# Substitutions in a nanobody against a phosphocarrier protein

The target was the phosphocarrier protein of [Clostridium] aminophilum, or possibly one domain of it.

Target sequence: MISEQVILGVPEGLHLRPANRLCNIAIGFQSSITFRVRESDYNAKSVLSTLGACIRFGDTFEIRCDGPDEQEALKAMCEAVRGELT

Starting nanobody, numbered sequentially along the chain: DVQLVESGGGLVQAGGSLRVSCAASGRTDSIALVGWFRQAPGKEREFVAAILWGGDNTYYADSVKGRFTISRDSAKNTVYLQMNSLKPEDTAVYYCAALTAGIISKDFRPENFAYWGQGTQVTVSS

Here is the predicted structure of the unmutated complex.
């Protein structure tokens, strides 16, 4: 298991479009991928779970990856850019 | 296509104050966060402070917390670093850097920043 603390840099927050984009990145990996925010865990491979996290611009959260491709998964999630999240 | 220009560096005595500025131009709507880094001779570039471009969230290195304040003037597309209670250890070239939107690693590594200014020298004499 590998993880990183990150800040959401999407001005509109993690609404449906960026949530769906992140989900599409996450489902490309074998590892389990979760967001931890406000002491709760959310499934990055589920758009509904990701939306339920209510992550806003400037919020800090943790991305956790656990599996055979965990390093590649964490890198891909952390390298998401503005155009890929809108 | 983002340009960053630092200004306001100089020579100041220990215990003094100095404000450096970072003016952004070009595609400034692509900026999510602006940070200050510094590099002393013979040392690696280190994180000093950062501010969200579209908000008021600020971040500081432990070595400057309580002494330095980062702020932003959105009307002028300018970020400021107010440096108080300066020490000789604060002597460095201070660089402004910008990060585009996305997921931002909280370790603020220099390699994650896409745009850099040319730097401004700050010298603190004892």
């Amino acid at each position: 298991m590998i993880s990183e603390q990150v800040i959401l840099g999407v001005p509109e927050g993690l609404h449906l479009r960026p949530a769906n984009r992140l989900c599409n990145i996450a489902i490309g990996f074998q590892s389990s991928i979760t967001f931890r925010v406000r002491e709760s865990d959310y499934n990055a491979k589920s758009v509904l779970s990701t939306l339920g996290a209510c992550i806003r611009f400037g919020d800090t959260f943790e991305i956790r990856c656990d599996g055979p491709d965990e390093q590649e998964a964490l890198k891909a999630m952390c390298e998401a850019v503005r155009g890929e999240l809108t | 296509d983002v340009q960053l220009v630092e200004s306001g560096g100089g020579l100041v005595q220990a215990g003094g104050s100095l404000r450096v500025s970072c003016a952004a131009s070009g595609r400034t709507d692509s900026i999510a966060l602006v940070g200050w880094f510094r590099q002393a001779p013979g040392k690696e570039r280190e994180f000093v402070a950062a501010i969200l471009w579209g908000g008021d969230n600020t971040y500081y290195a432990d070595s400057v917390k309580g002494r330095f304040t980062i702020s932003r003037d959105s009307a002028k597309n300018t970020v400021y670093l107010q440096m108080n209670s300066l020490k000789p250890e604060d002597t460095a070239v201070y660089y402004c850097a910008a990060l585009t939107a996305g997921i931002i690693s909280k370790d603020f590594r220099p390699e994650n920043f896409a745009y850099w200014g040319q730097g401004t020298q700050v010298t603190v004499s004892s």

All structures and binding effects here were computed, and only experiments could confirm them.

Trial 1. Here Tyr59→Asn in CDR2 and Gly102→Asp in CDR3 together lowered predicted binding sharply. In the parent sequence, the best design so far, Tyr59 rested against target Ile7, and Gly102 formed a backbone hydrogen bond with target Gly9. The variant could not be placed reliably on the target. Losing an aromatic surface or burying a charge could each be costly, but the pair did not separate these effects.

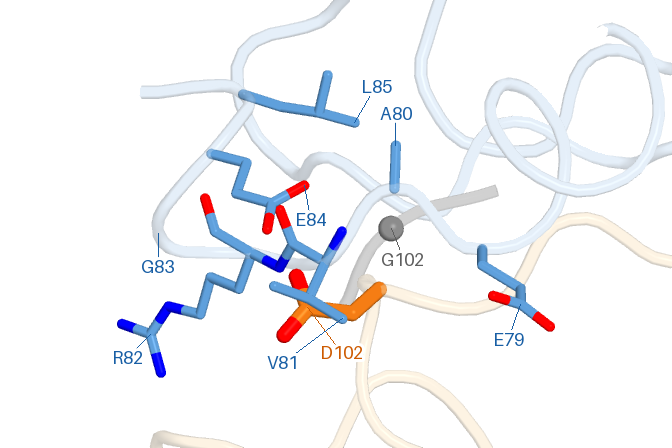
Gly102→Asp overlaid on the earlier pose near target Ala80, Val81 and Arg82, with the old side chain gray, the new one orange and target residues blue. The close-ups each come from a single predicted structure, whose polar contacts are dashed; the text follows the consensus of the predictions, so the two can differ.

Trial 2. Predicted binding after Ile103→Trp in CDR3 was far worse than that of the parent sequence. Ile103 had lain between target Val6, on a strand, and Cys78, on a helix. Tryptophan gave no dependable pose, perhaps because its broad, rigid rings did not fit that space.

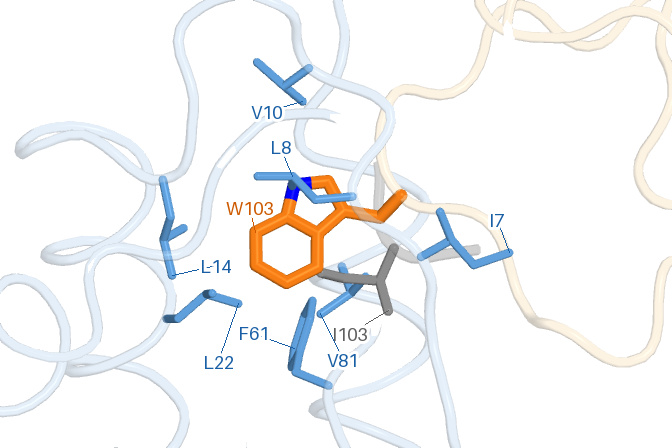
Ile103→Trp with target Leu8, Leu22, Phe61 and Val81.

Trial 3. The computed outcome of Gly54→Leu in CDR2 was a much less stable complex. Glycine had only grazed target Phe57, whereas leucine packed against both Phe57 and Pro11, so the contacts did not explain the loss. The loop may have needed a backbone shape that glycine adopts more easily.

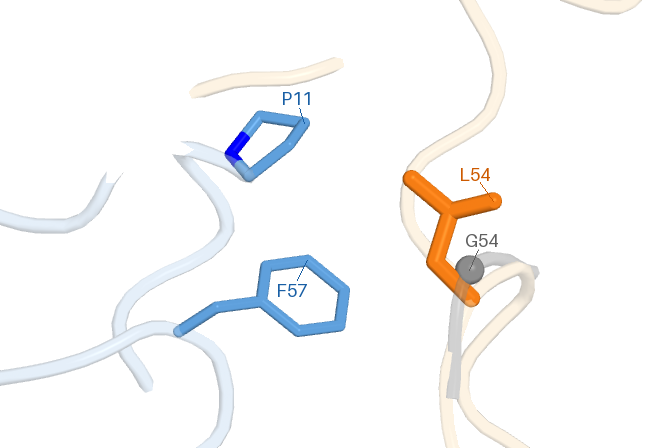
Gly54→Leu with target Pro11 and Phe57.

Trial 4. The Ile103→Val mutant showed greatly diminished binding in the prediction. No trustworthy pose remained to compare with isoleucine's contacts at target Val6 and Cys78. Valine is just one carbon smaller, so together with the tryptophan result, this suggested a site with narrow requirements for size and shape.

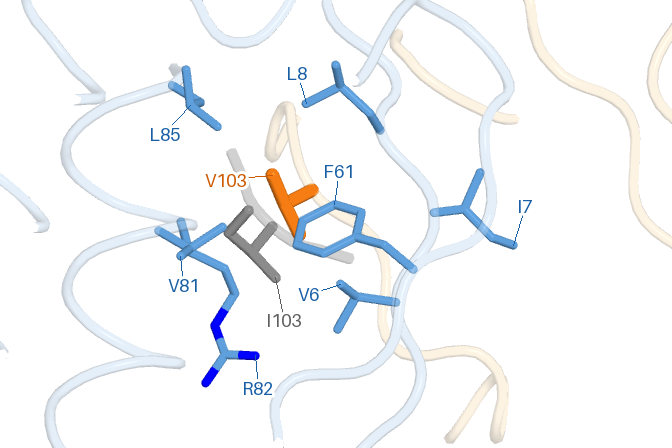
Ile103→Val with target Val6, Phe61 and Leu85.

Trial 5. When Ser30→Trp in CDR1 and Gly102→Val in CDR3 were made, the nanobody was predicted to bind far worse. Ser30 had made no lasting target contact, while Gly102 had bonded to the backbone of target Gly9. The variant's placement was uncertain, and neither the bulky tryptophan nor the branched valine could be singled out as the cause.

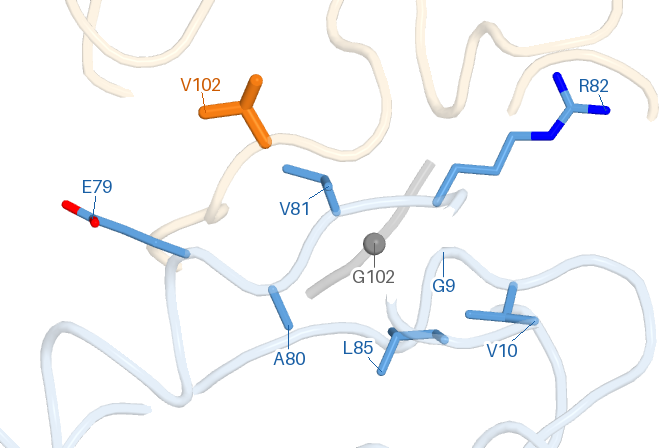
Gly102→Val overlaid on the earlier pose near target Gly9, Val10 and Val81.

Trial 6. Here Asp29→Tyr in CDR1 and Asn57→Leu in CDR2 lowered predicted binding. Asp29 had no persistent contact, and Asn57 had just brushed target Gly58. The variant bound in a different modelled pose, with Tyr29 skimming target Lys45, Ser46 and Val47, and the backbone of Leu57 hydrogen bonding to target Ser32. These sparse contacts apparently did not make up for leaving the original arrangement. The parent sequence was still the starting design.

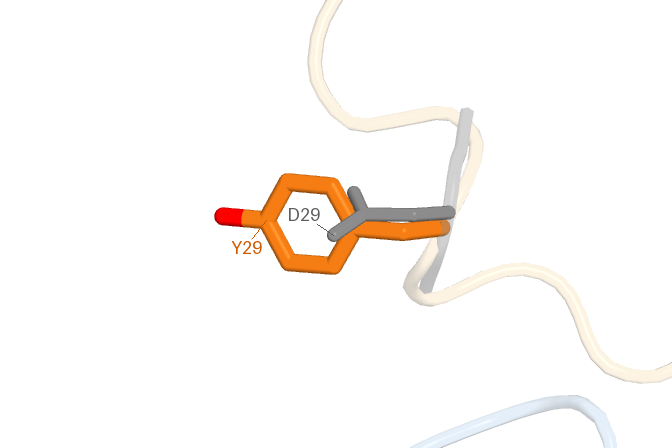
Asp29→Tyr with the old binder overlaid on the new pose, where no target residue was near enough to draw.

Trial 7. Predicted binding after Ala32→Ser in CDR1 was better than that of the parent sequence. Alanine had lightly touched target Gly9 and Phe57, and serine lightly touched Gly9 and Arg82. The gains lay elsewhere: the backbones of binder Ile31 and Thr100 formed hydrogen bonds with target Arg82, and binder Leu52 packed against target Ile7. The small polar side chain may have helped neighboring loops settle onto the target. This variant became the parent sequence.

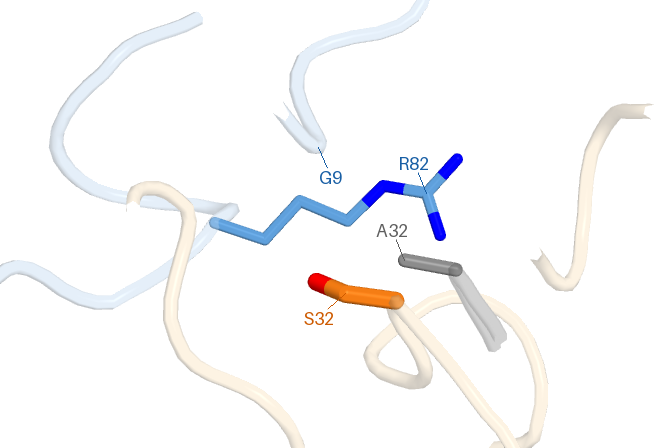
Ala32→Ser with target Gly9 and Arg82.

Trial 8. The computed outcome of Ile103→Met with Ser105→Asn, both in CDR3, was a strongly destabilized complex. Ile103 now contacted a hydrophobic patch of target Val6, Leu22, Cys78 and Leu85, while Ser105 packed against target Glu4 and hydrogen bonded to it. The variant had no reliable pose. Flexible methionine may have filled the patch poorly, although asparagine could also have been responsible.

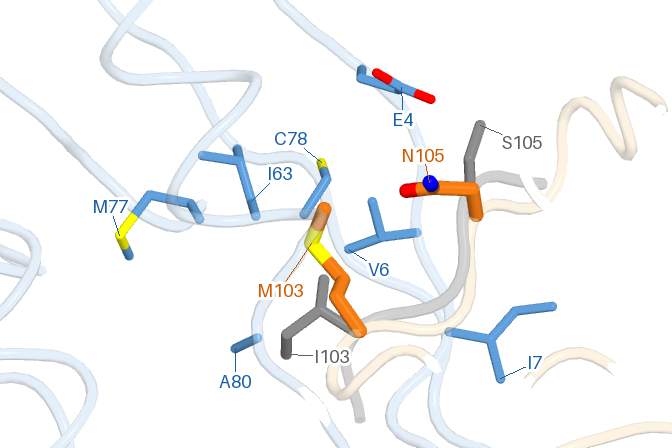
Ile103→Met and Ser105→Asn overlaid on the earlier pose near target Glu4, Val6, Met77 and Cys78.

Trial 9. The Ile104→Leu mutant in CDR3 had greatly diminished predicted binding. Ile104 had both packed against target Ile7 and paired with its backbone, but the leucine variant could not be placed with confidence. Isoleucine branches close to the backbone and favors an extended conformation, which may have supported pairing with the target strand.

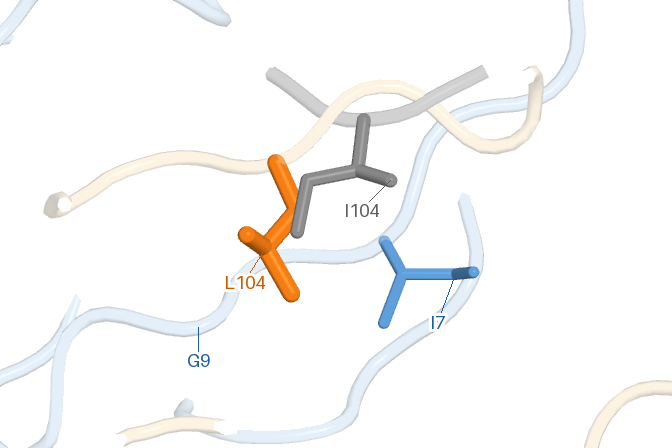
Ile104→Leu with target Ile7 and Gly9.

Trial 10. When Gly102→Ile was made in CDR3, the nanobody was expected to bind better. Isoleucine kept glycine's backbone hydrogen bonds to target Gly9 and Ala80 and added packing against Val10, Pro18, Arg21, Leu22, Ala80, Val81 and Arg82. It appeared to fill a largely hydrophobic hollow that glycine had left empty. Binder Ser32 also gained packing and a hydrogen bond at target Gly9, and the backbone of binder Asp29 bonded to target Arg82, although binder Ile103 and Ser105 lost their packing against target Leu22 and Glu4, respectively. Position 102 could therefore accept a side chain, so the earlier aspartate and valine results may have reflected poorer fit or their accompanying substitutions. Ile102 was carried forward.

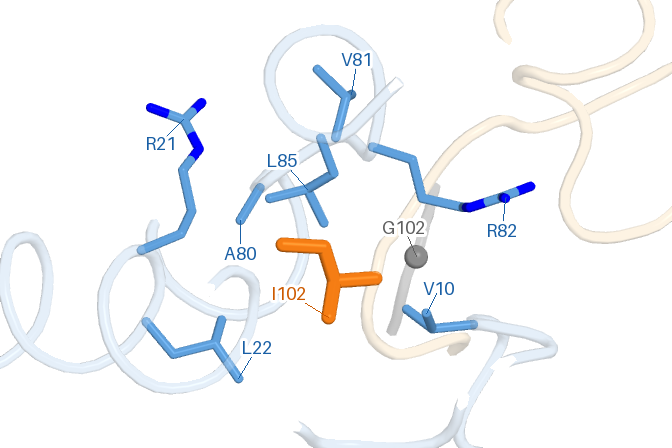
Gly102→Ile with target Val10, Arg21, Leu22, Val81 and Leu85.

Trial 11. Here Ser32→Gly in CDR1 lowered predicted binding substantially. Serine had packed against target Gly9 and hydrogen bonded to its backbone, whereas glycine only skimmed Gly9 and Phe57. Binder Leu52 also lost its packing against target Ile7. This supported a role for the serine hydroxyl in both gripping the target and positioning nearby residues.

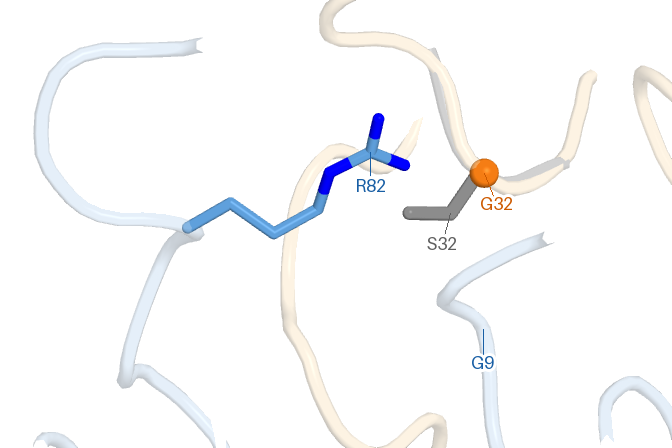
Ser32→Gly with target Gly9 and Arg82.

Trial 12. Predicted binding after Ser105→Arg in CDR3 was on par with that of the parent sequence. Serine's hydrogen bond to target Glu4 gave way to arginine packing against target Cys78. Binder Lys106 lost contact with target Val6, and binder Arg109 lost a salt bridge to Glu4. The gain and losses seemed to cancel, and the parent sequence was retained.

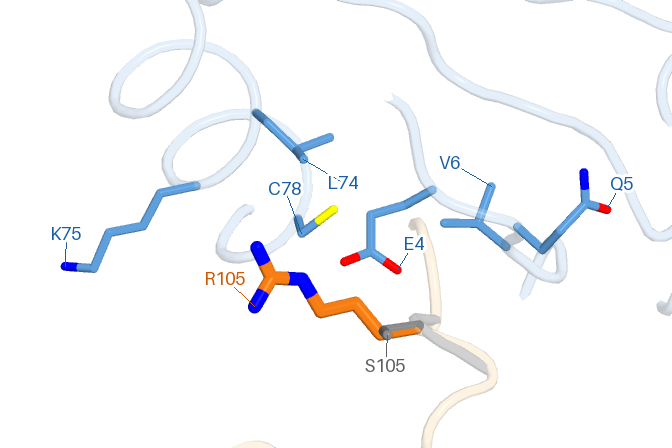
Ser105→Arg with target Glu4, Leu74, Lys75 and Cys78.

Trial 13. The computed outcome of Ile103→Leu with Ser105→Arg in CDR3 was a more stable complex. Ile103 had contacted target Val6, Phe61, Met77 and Cys78; leucine kept Val6 and Phe61 and exchanged the other two for Leu22. Arg105 packed against target Glu4 and Cys78, replacing serine's hydrogen bond. The Lys106 and Arg109 contacts were lost as in trial 12, and binder Ile102 no longer packed against target Pro18.

Because arginine alone had made little difference, the gain pointed to leucine, either by itself or in cooperation with arginine. Leucine preserved isoleucine's volume in a different shape, which may have suited the pocket while arginine covered Cys78. Both substitutions entered the parent sequence.

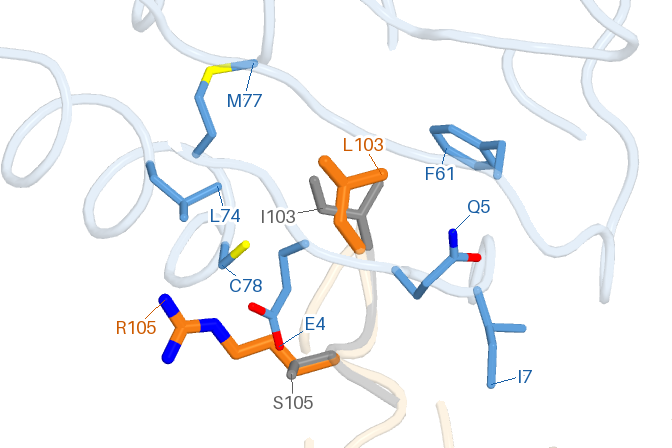
Ile103→Leu and Ser105→Arg with target Glu4, Phe61, Met77 and Cys78.

Trial 14. The Ala101→Lys mutant in CDR3 showed severely diminished binding in the model. Alanine had sat in light contact with target Gly9, Cys78, Ala80, Val81 and Arg82. Lysine yielded no credible pose, possibly because it crowded this space or brought a positive charge near Arg82.

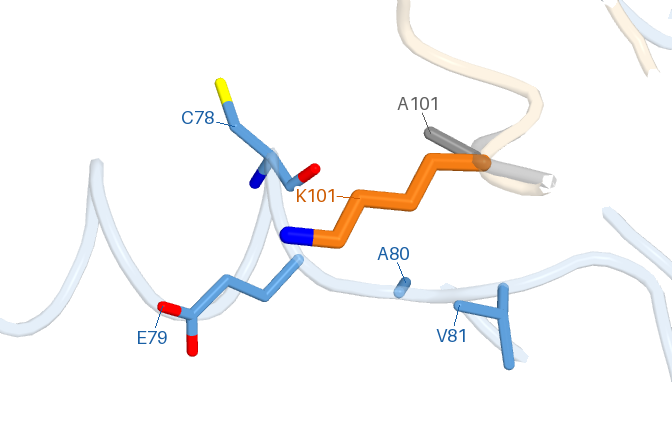
Ala101→Lys overlaid on the earlier pose near target Cys78, Glu79, Ala80 and Val81.

Trial 15. When Ser32→Asp was made in CDR1, the nanobody was predicted to bind much worse. Serine had hydrogen bonded to the backbone of target Gly9, and the aspartate variant had no dependable placement. Aspartate is larger, charged and normally unable to donate a hydrogen bond from its side chain. Along with the alanine and glycine results, this suggested a preference for a small, neutral hydroxyl.

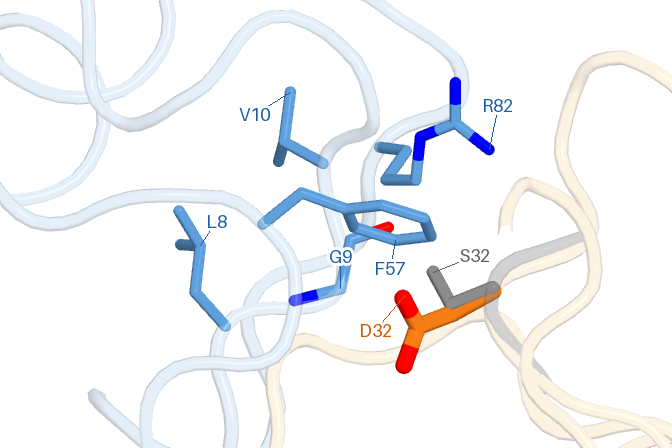
Ser32→Asp overlaid on the earlier pose near target Gly9, Phe57 and Arg82.

Trial 16. Here Leu52→Phe in CDR2 lowered predicted binding sharply. Leucine had packed against target Ile7 and Phe57, while phenylalanine left the pose unresolved. Both are hydrophobic, so the ring's size or shape was the likelier problem. The parent sequence stayed unchanged.

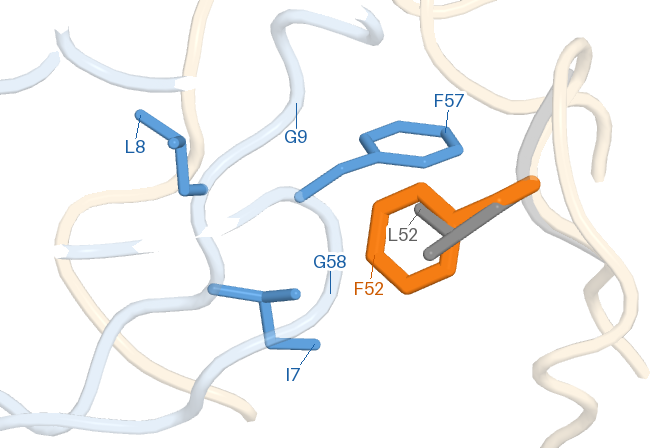
Leu52→Phe overlaid on the earlier pose near target Ile7, Phe57 and Gly58.

The best design came from trial 13 and carried Ala32→Ser, Gly102→Ile, Ile103→Leu and Ser105→Arg. Its interface was modelled with confidence, and its predicted binding was far better than that of the starting nanobody.

Final sequence: DVQLVESGGGLVQAGGSLRVSCAASGRTDSISLVGWFRQAPGKEREFVAAILWGGDNTYYADSVKGRFTISRDSAKNTVYLQMNSLKPEDTAVYYCAALTAILIRKDFRPENFAYWGQGTQVTVSS

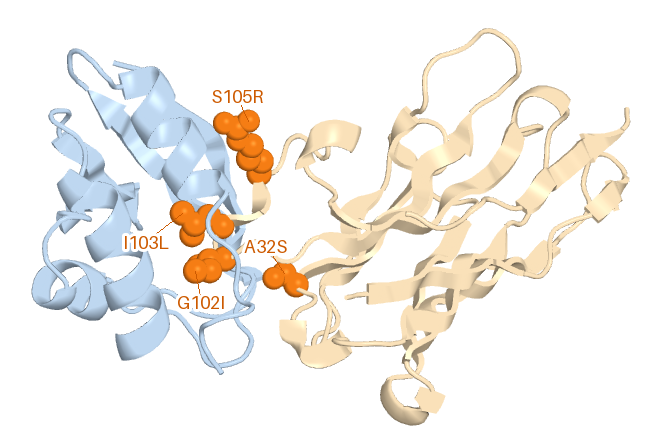
The whole final complex, with the target pale blue, the binder pale orange and side chains that differ from the start as orange spheres.

For this target, the predictions favored a CDR3 that paired backbone to backbone, with binder positions 102, 104 and 106 meeting target Gly9, Ile7 and Gln5. Along that stretch they favored isoleucine at 102 to fill the hollow near target Val10, Leu22 and Val81, leucine at 103 against Val6, Leu22 and Phe61, and isoleucine at 104. Position 105 accepted serine or arginine, though Leu103 was tested only with arginine.

Around this core, the predictions favored a small hydroxyl at binder position 32 for target Gly9, and leucine at 52 against target Ile7 and Phe57. The best design also kept binder Tyr59 and Phe108 against Ile7, and made backbone hydrogen bonds from positions 29, 31 and 100 to target Arg82.

The predictions disfavored bulky rings at binder positions 52 and 103, aspartate or glycine at 32, leucine at 54 and lysine at 101. Even valine at 103 or leucine at 104 was costly, so matching the shape of each site appeared to matter more than simply being hydrophobic.